# Reading an interface: a minibinder against an acyl carrier protein

The target is an acyl carrier protein from Streptosporangiaceae: MLRERLAELVSKASGGDLAAADVLAADCSLPALGLNSLAYLRLIDMVETEFGCDVDLDGGYLDTLDGLAGHIAAHTGEDGDGEHSGGQRR

The starting design is a 75-residue minibinder: SRRKMMLEELRVRLRGIKALERELRRMREAEGGGPGAPPSPATAALMREIRALQEELEAAFEALMQELERLRRQQ

Computed backbone of the complex, before any changes:
Amino acid sequence: MLRERLAELVSKASGGDLAAADVLAADCSLPALGLNSLAYLRLIDMVETEFGCDVDLDGGYLDTLDGLAGHIAAHTGEDGDGEHSGGQRR
Amino acid sequence: SRRKMMLEELRVRLRGIKALERELRRMREAEGGGPGAPPSPATAALMREIRALQEELEAAFEALMQELERLRRQQ
Repeated sequence: MLRERLAELVSKASGGDLAAADVLAADCSLPALGLNSLAYLRLIDMVETEFGCDVDLDGGYLDTLDGLAGHIAAHTGEDGDGEHSGGQRR
Repeated sequence: SRRKMMLEELRVRLRGIKALERELRRMREAEGGGPGAPPSPATAALMREIRALQEELEAAFEALMQELERLRRQQ
């Protein structure tokens, strides 16, 4: 589900040059799929806008769909202070 | 942080390009031409301006990525 959404964002960032289905089926890096630098910048902007996630340019996770998904999941899970008041006896 | 500030500057430039792309779309629609119709001279000039700005932004982002790699190697 996150991977599928990210593949859609990659497709949009490429201006439609990459189909989301092709991104999902690929087992190579995003640069190997032909995602150029401008498209990468668009993708970063979309990720930050949609997920509120701080993207670090020197993180190795930017190269792959799974890397980005893992980063976003960690960011989402890291805000676990949202509902901790009532249930912190874990 | 320095990296976040540099990236934000590039994102501001990206948004400017997106605004021009919206203007381009409006101009093409107002001309009544389909996707295959030749653009007017004004529309063609805007297309060239957008492409030039995209190339400049791409080069700036590539330069930022190279600089960040250099700094990482010095850590």

The site has a helical part, where target L38, L41 and I44 lie beside the charged R42, D45 and E48, and a loop, where target L57 sits between D56 and D58. The binder meets it with two helices. Helix 1 supplies the salt bridges and several leucines, while helix 2 mainly packs against the surface from target S37 to the loop.

All structures and outcomes here are model predictions, not experimental results. Each design is made from the current lead and compared with it, beginning with the starting sequence.

## 1. L10W/E58M

In the L10W/E58M variant, the binder's predicted hold on the target is weaker. In the lead, binder L10 rests on target L41, and binder E58 on target S37 and L38. The variant cannot be placed reliably. Tryptophan may be too bulky, but the two replacements cannot be judged separately.

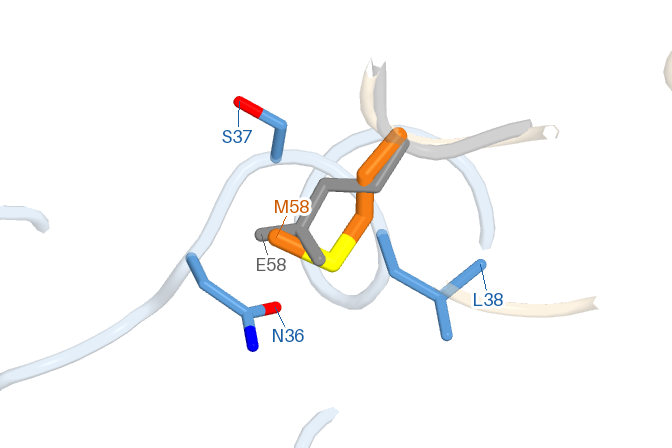
E58M, with the old side chain gray, the new one orange, and target N36, S37 and L38 blue. The close-ups each come from a single predicted structure, whose polar contacts are dashed; the text counts only contacts that most of the models share.

## 2. R3W

With R3W, the binder is predicted to bind about as before, so the lead stands. On helix 1, a salt bridge to target D58 gives way to packing against the same residue. Binder E62 also loses its hydrogen bond to target S37, and binder M65 its contact with target L57. Gains and losses may cancel.

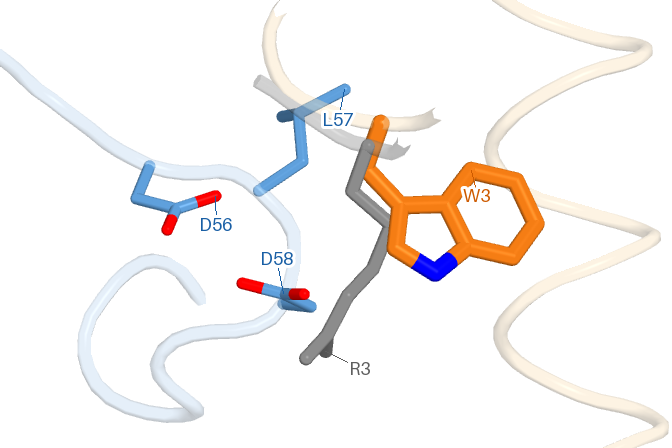
R3W near target D56, L57 and D58, with the old binder laid onto the new pose.

## 3. L14M

The L14M variant is expected to bind the target worse. Binder L14, on helix 1, lies against target L41, R42 and D45, and with methionine no dependable arrangement emerges. Both residues are hydrophobic, so leucine's branched shape may be what matters.

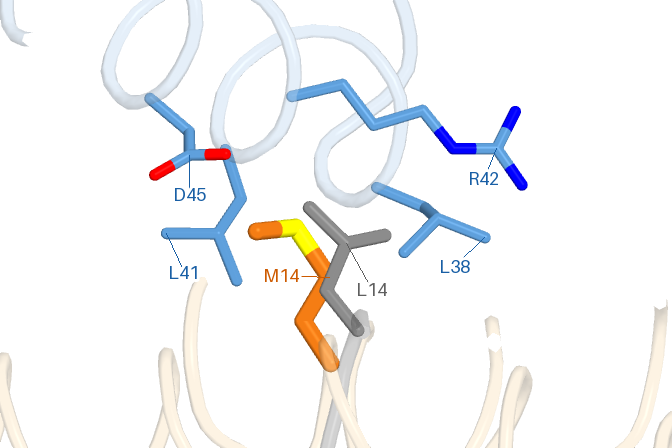
L14M beside target L38, L41, R42 and D45.

## 4. L7A

L7A is predicted to impair binding. Binder L7 reaches from helix 1 to L57 in the target loop, whereas the variant's position on the target is uncertain. Alanine is plausibly too short to maintain hydrophobic packing here.

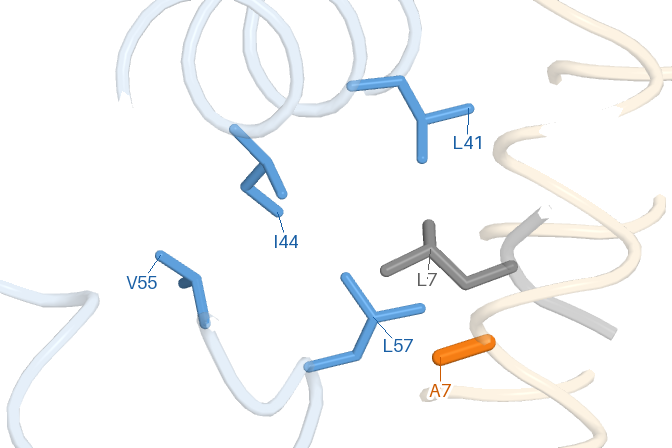
L7A with target L41, I44, V55 and L57.

## 5. Q54E

In the Q54E variant, the modelled hold on the target is essentially unchanged, and the replacement is not kept. This helix 2 position still touches target L38 and adds a salt bridge to target R42. The new attraction may only repay the cost of taking water away from the charges.

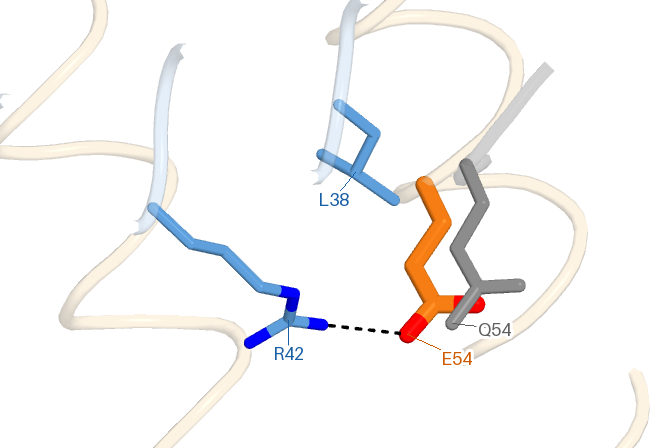
Q54E beside target L38 and R42.

## 6. R11K

With R11K, the binder is predicted to bind more readily, and this design becomes the current lead. On helix 1, arginine packs against target D45 and E48 and forms salt bridges with both. Lysine keeps the packing but pairs only with E48. The contacts do not explain the gain, though the slimmer side chain may fit more easily.

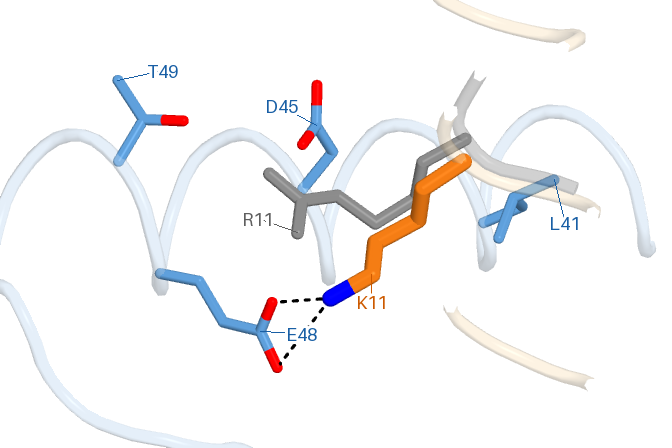
R11K among target L41, D45, E48 and T49.

## 7. M65L

The M65L variant is expected to bind about equally, so methionine stays. Binder M65, on helix 2, rests against target L57, while leucine only grazes target S37 and L57. Loosening this contact appears to cost little.

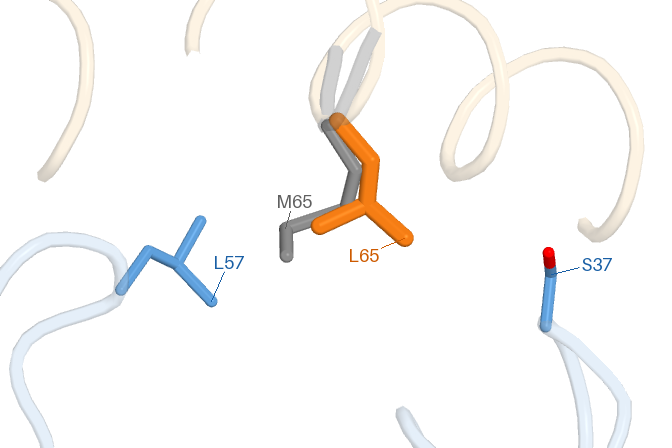
M65L near target S37 and L57.

## 8. K18E/L57F

K18E/L57F is predicted to impair binding. Reversing the charge at binder position 18 moves its salt bridge from target D45 to R42. On helix 2, binder F57 keeps the leucine's contacts with target L38 and L41 and adds S37.

Elsewhere, binder L68 gains contact with target D58, but binder L14 loses target D45 and binder E58 loses target L38. The larger ring may displace its neighbours, although neither replacement is tested alone.

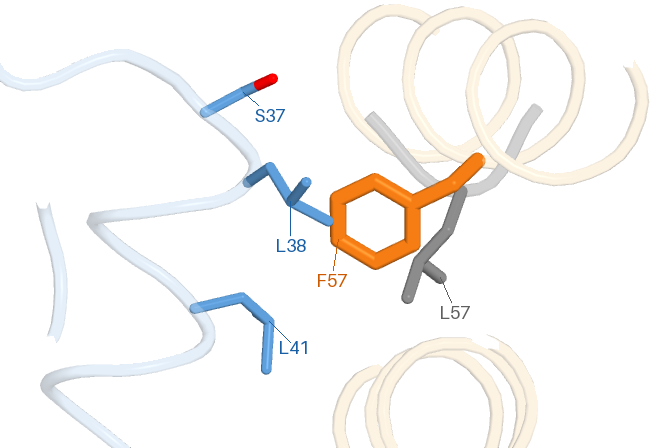
Binder L57F against target S37, L38 and L41.

## 9. I17V

In the I17V variant, the computed hold on the target is about the same, and the lead is retained. Binder I17, on helix 1, only brushes target R42, and valine makes no lasting contact. Binder L57 also slips off target L41. Position 17 seems peripheral.

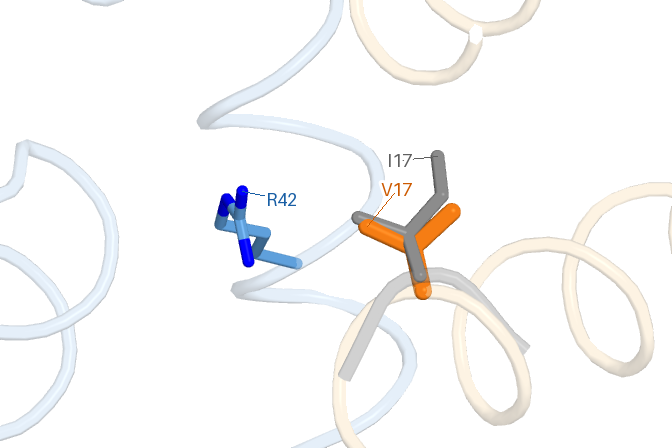
I17V near target R42.

## 10. L14R/F61I

With L14R/F61I, the binder is predicted to bind far less readily. In the lead, binder L14 and F61 converge on target L41 from different helices, and F61 also reaches target S37 and L57. No reliable complex emerges for the variant. Arginine would bring positive charge close to target R42, and isoleucine would cover less surface than the ring. Either or both could be responsible.

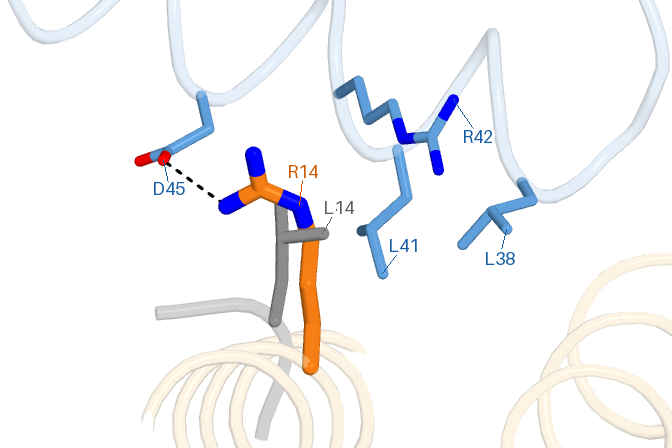
L14R with target L38, L41, R42 and D45.

## 11. L10A

The L10A variant is expected to bind about equally and is not carried forward. Alanine still touches target L41, as leucine does. The helix may sit close enough here for a methyl group to suffice, in contrast to binder position 7.

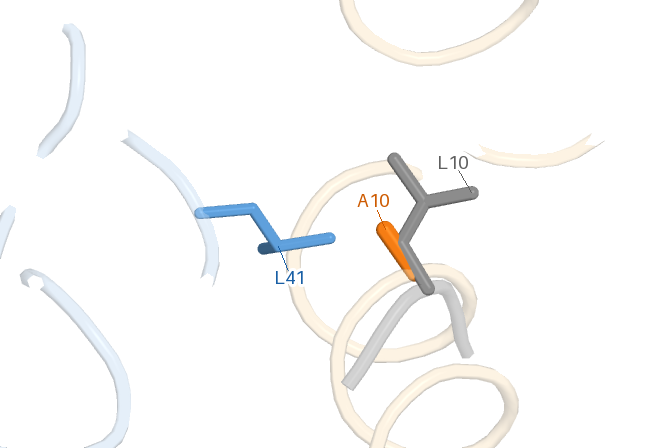
L10A beside target L41.

## 12. L68V

L68V is predicted to improve binding, and it joins R11K in the current lead. Late in helix 2, leucine contacts target L57, while valine contacts both L57 and D58. A shorter side chain may let the helix settle more snugly against the target loop.

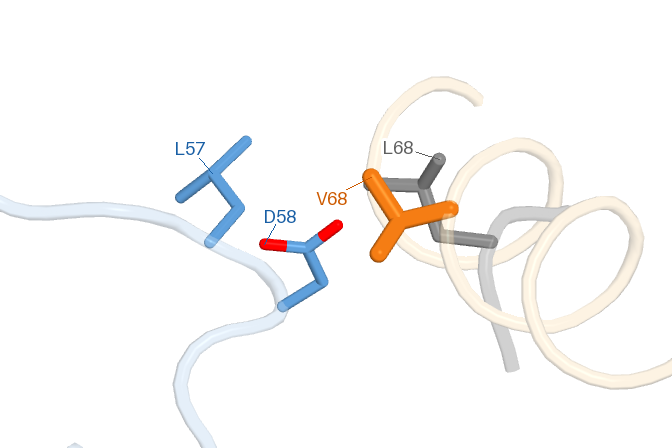
L68V against target L57 and D58.

## 13. K18E/E58G

In the K18E/E58G variant, the predicted hold on the target is stronger, and both replacements enter the lead. Binder K18 by now scarcely reaches target D45. Glutamate there pairs with target R42, despite lying near the negative D45. On helix 2, binder E58 packs against target S37, whereas glycine only skims S37 and L38. Binder K11 gains a salt bridge to target D45, and binder E62 stops packing against target S37.

K18E also appears in design 8, with the opposite outcome. Its companion replacement or the changed background may therefore matter, and neither replacement earns the credit alone.

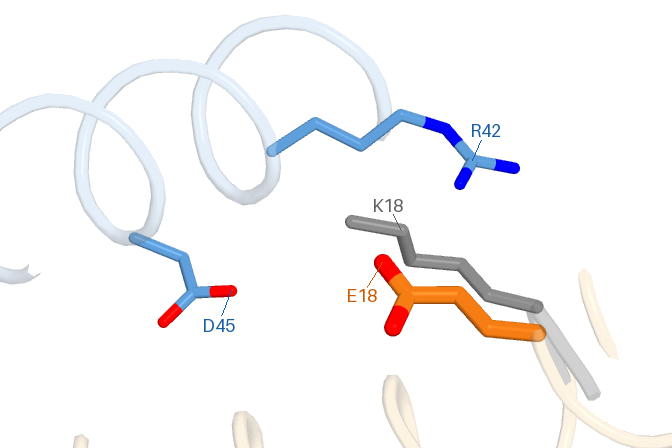
K18E near target R42 and D45.

## 14. E21Y

With E21Y, the binder is predicted to bind less readily. Binder E21, on helix 1, forms a salt bridge with target R42, while tyrosine finds no stable partner. The bridges from binder K11 to target D45 and from binder E18 to target R42 also disappear, as does the packing of binder R72 on target D58. The glutamate may help hold the wider interface in register.

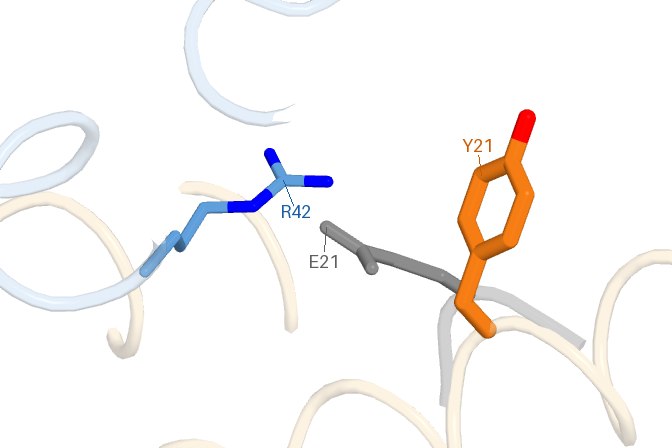
E21Y near target R42.

## 15. R3Y

The R3Y variant is expected to bind better and becomes the current lead. Tyrosine trades the salt bridge with target D58 for packing against target L57 and D58. Binder S1 now meets target D56 and binder L7 meets target I44, although binder E18 loses its bridge to target R42.

Tryptophan brings no gain in design 2, so an aromatic ring alone is not the explanation. Tyrosine's size may suit the loop better, or the intervening replacements may have changed the fit.

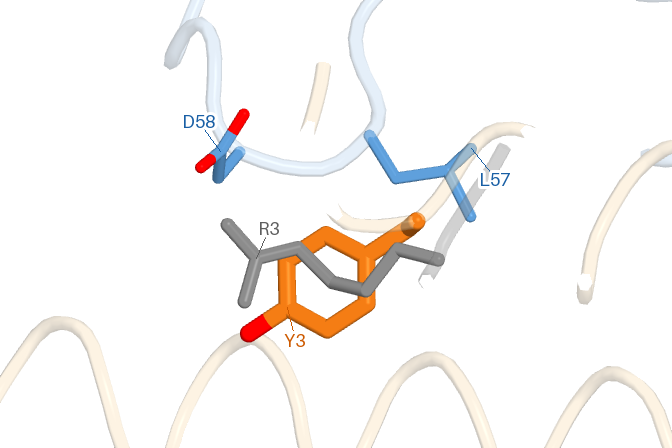
R3Y against target L57 and D58.

## 16. G58L

G58L is predicted to impair binding severely. Leucine packs against target S37 and L38, which glycine hardly reaches. Binder L14 gains target L41 and binder E62 gains target S37, while binder S1 loses target D56 and binder F61 loses target Y40. These exchanges do not readily explain so large a drop. Bulk here may tilt the binder out of its preferred position.

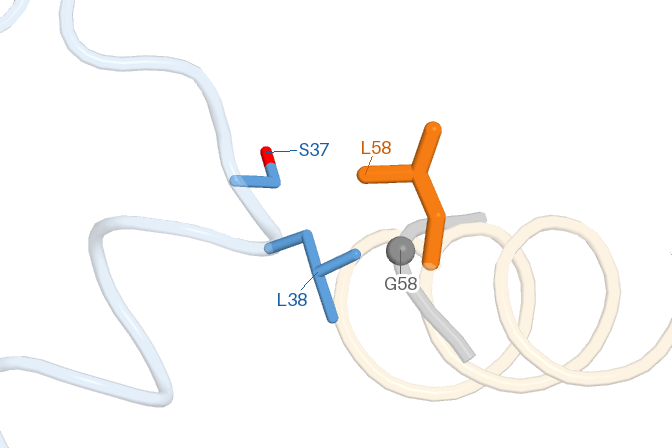
G58L beside target S37 and L38.

## 17. K11D

In the K11D variant, the modelled hold on the target is far weaker. Binder K11 packs against target D45 and forms salt bridges with D45 and E48. Aspartate gives up these contacts and sets a negative charge beside D45, and binder L7 loses target I44. Repulsion in place of attraction is the likely cause.

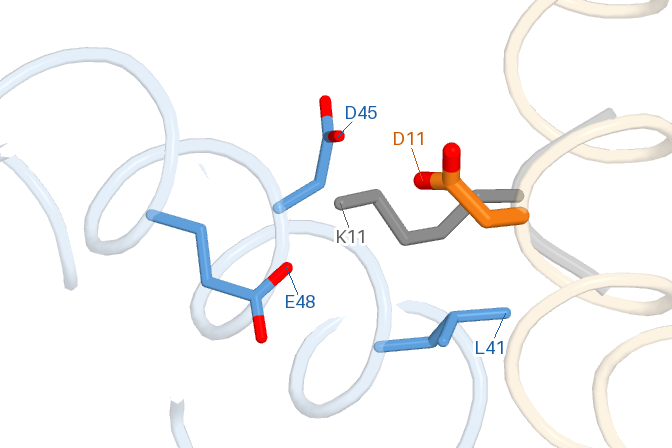
K11D with target L41, D45 and E48.

## What this target wants from a binder

The best overall is design 15, carrying R3Y/R11K/K18E/E58G/L68V: SRYKMMLEELKVRLRGIEALERELRRMREAEGGGPGAPPSPATAALMREIRALQEELGAAFEALMQEVERLRRQQ

It is predicted to bind far better than the starting design, and its interface is modelled with confidence.

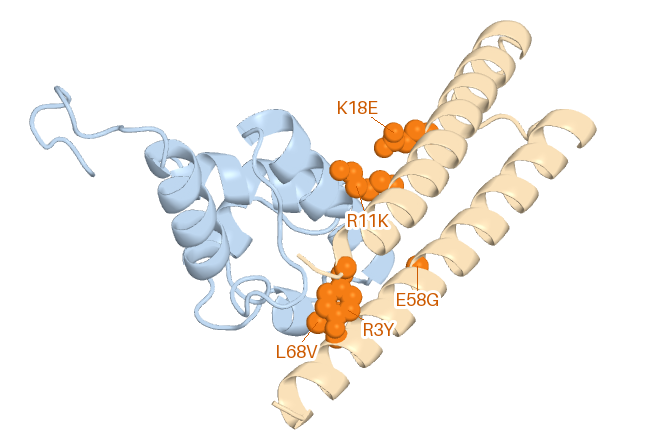
The final complex, with the target pale blue, the binder pale orange, and side chains that differ from the start as orange spheres.

Along helix 1, the predictions favor charges that complement the target's helical patch. Binder position 11 needs a positive residue facing target D45 and E48, with lysine preferred to arginine, and position 21 does better with glutamate than tyrosine opposite target R42. An extra salt bridge, as at binder position 54, need not help.

For packing, the predictions favor leucine at binder positions 7 and 14, with tyrosine at 3 and valine at 68 against target L57 and D58. Binder F61 spans the target's helical patch and loop, and seems worth keeping, though it is never replaced alone. Opposite target S37 and L38, binder position 58 fares much better as glycine than as leucine. Binder positions 10, 17 and 65 tolerate the alanine, valine and leucine tried there, respectively.

On the binder, the predictions argue against a negative charge at 11, leucine at 58, alanine at 7, tyrosine at 21, and even the modest change to methionine at 14.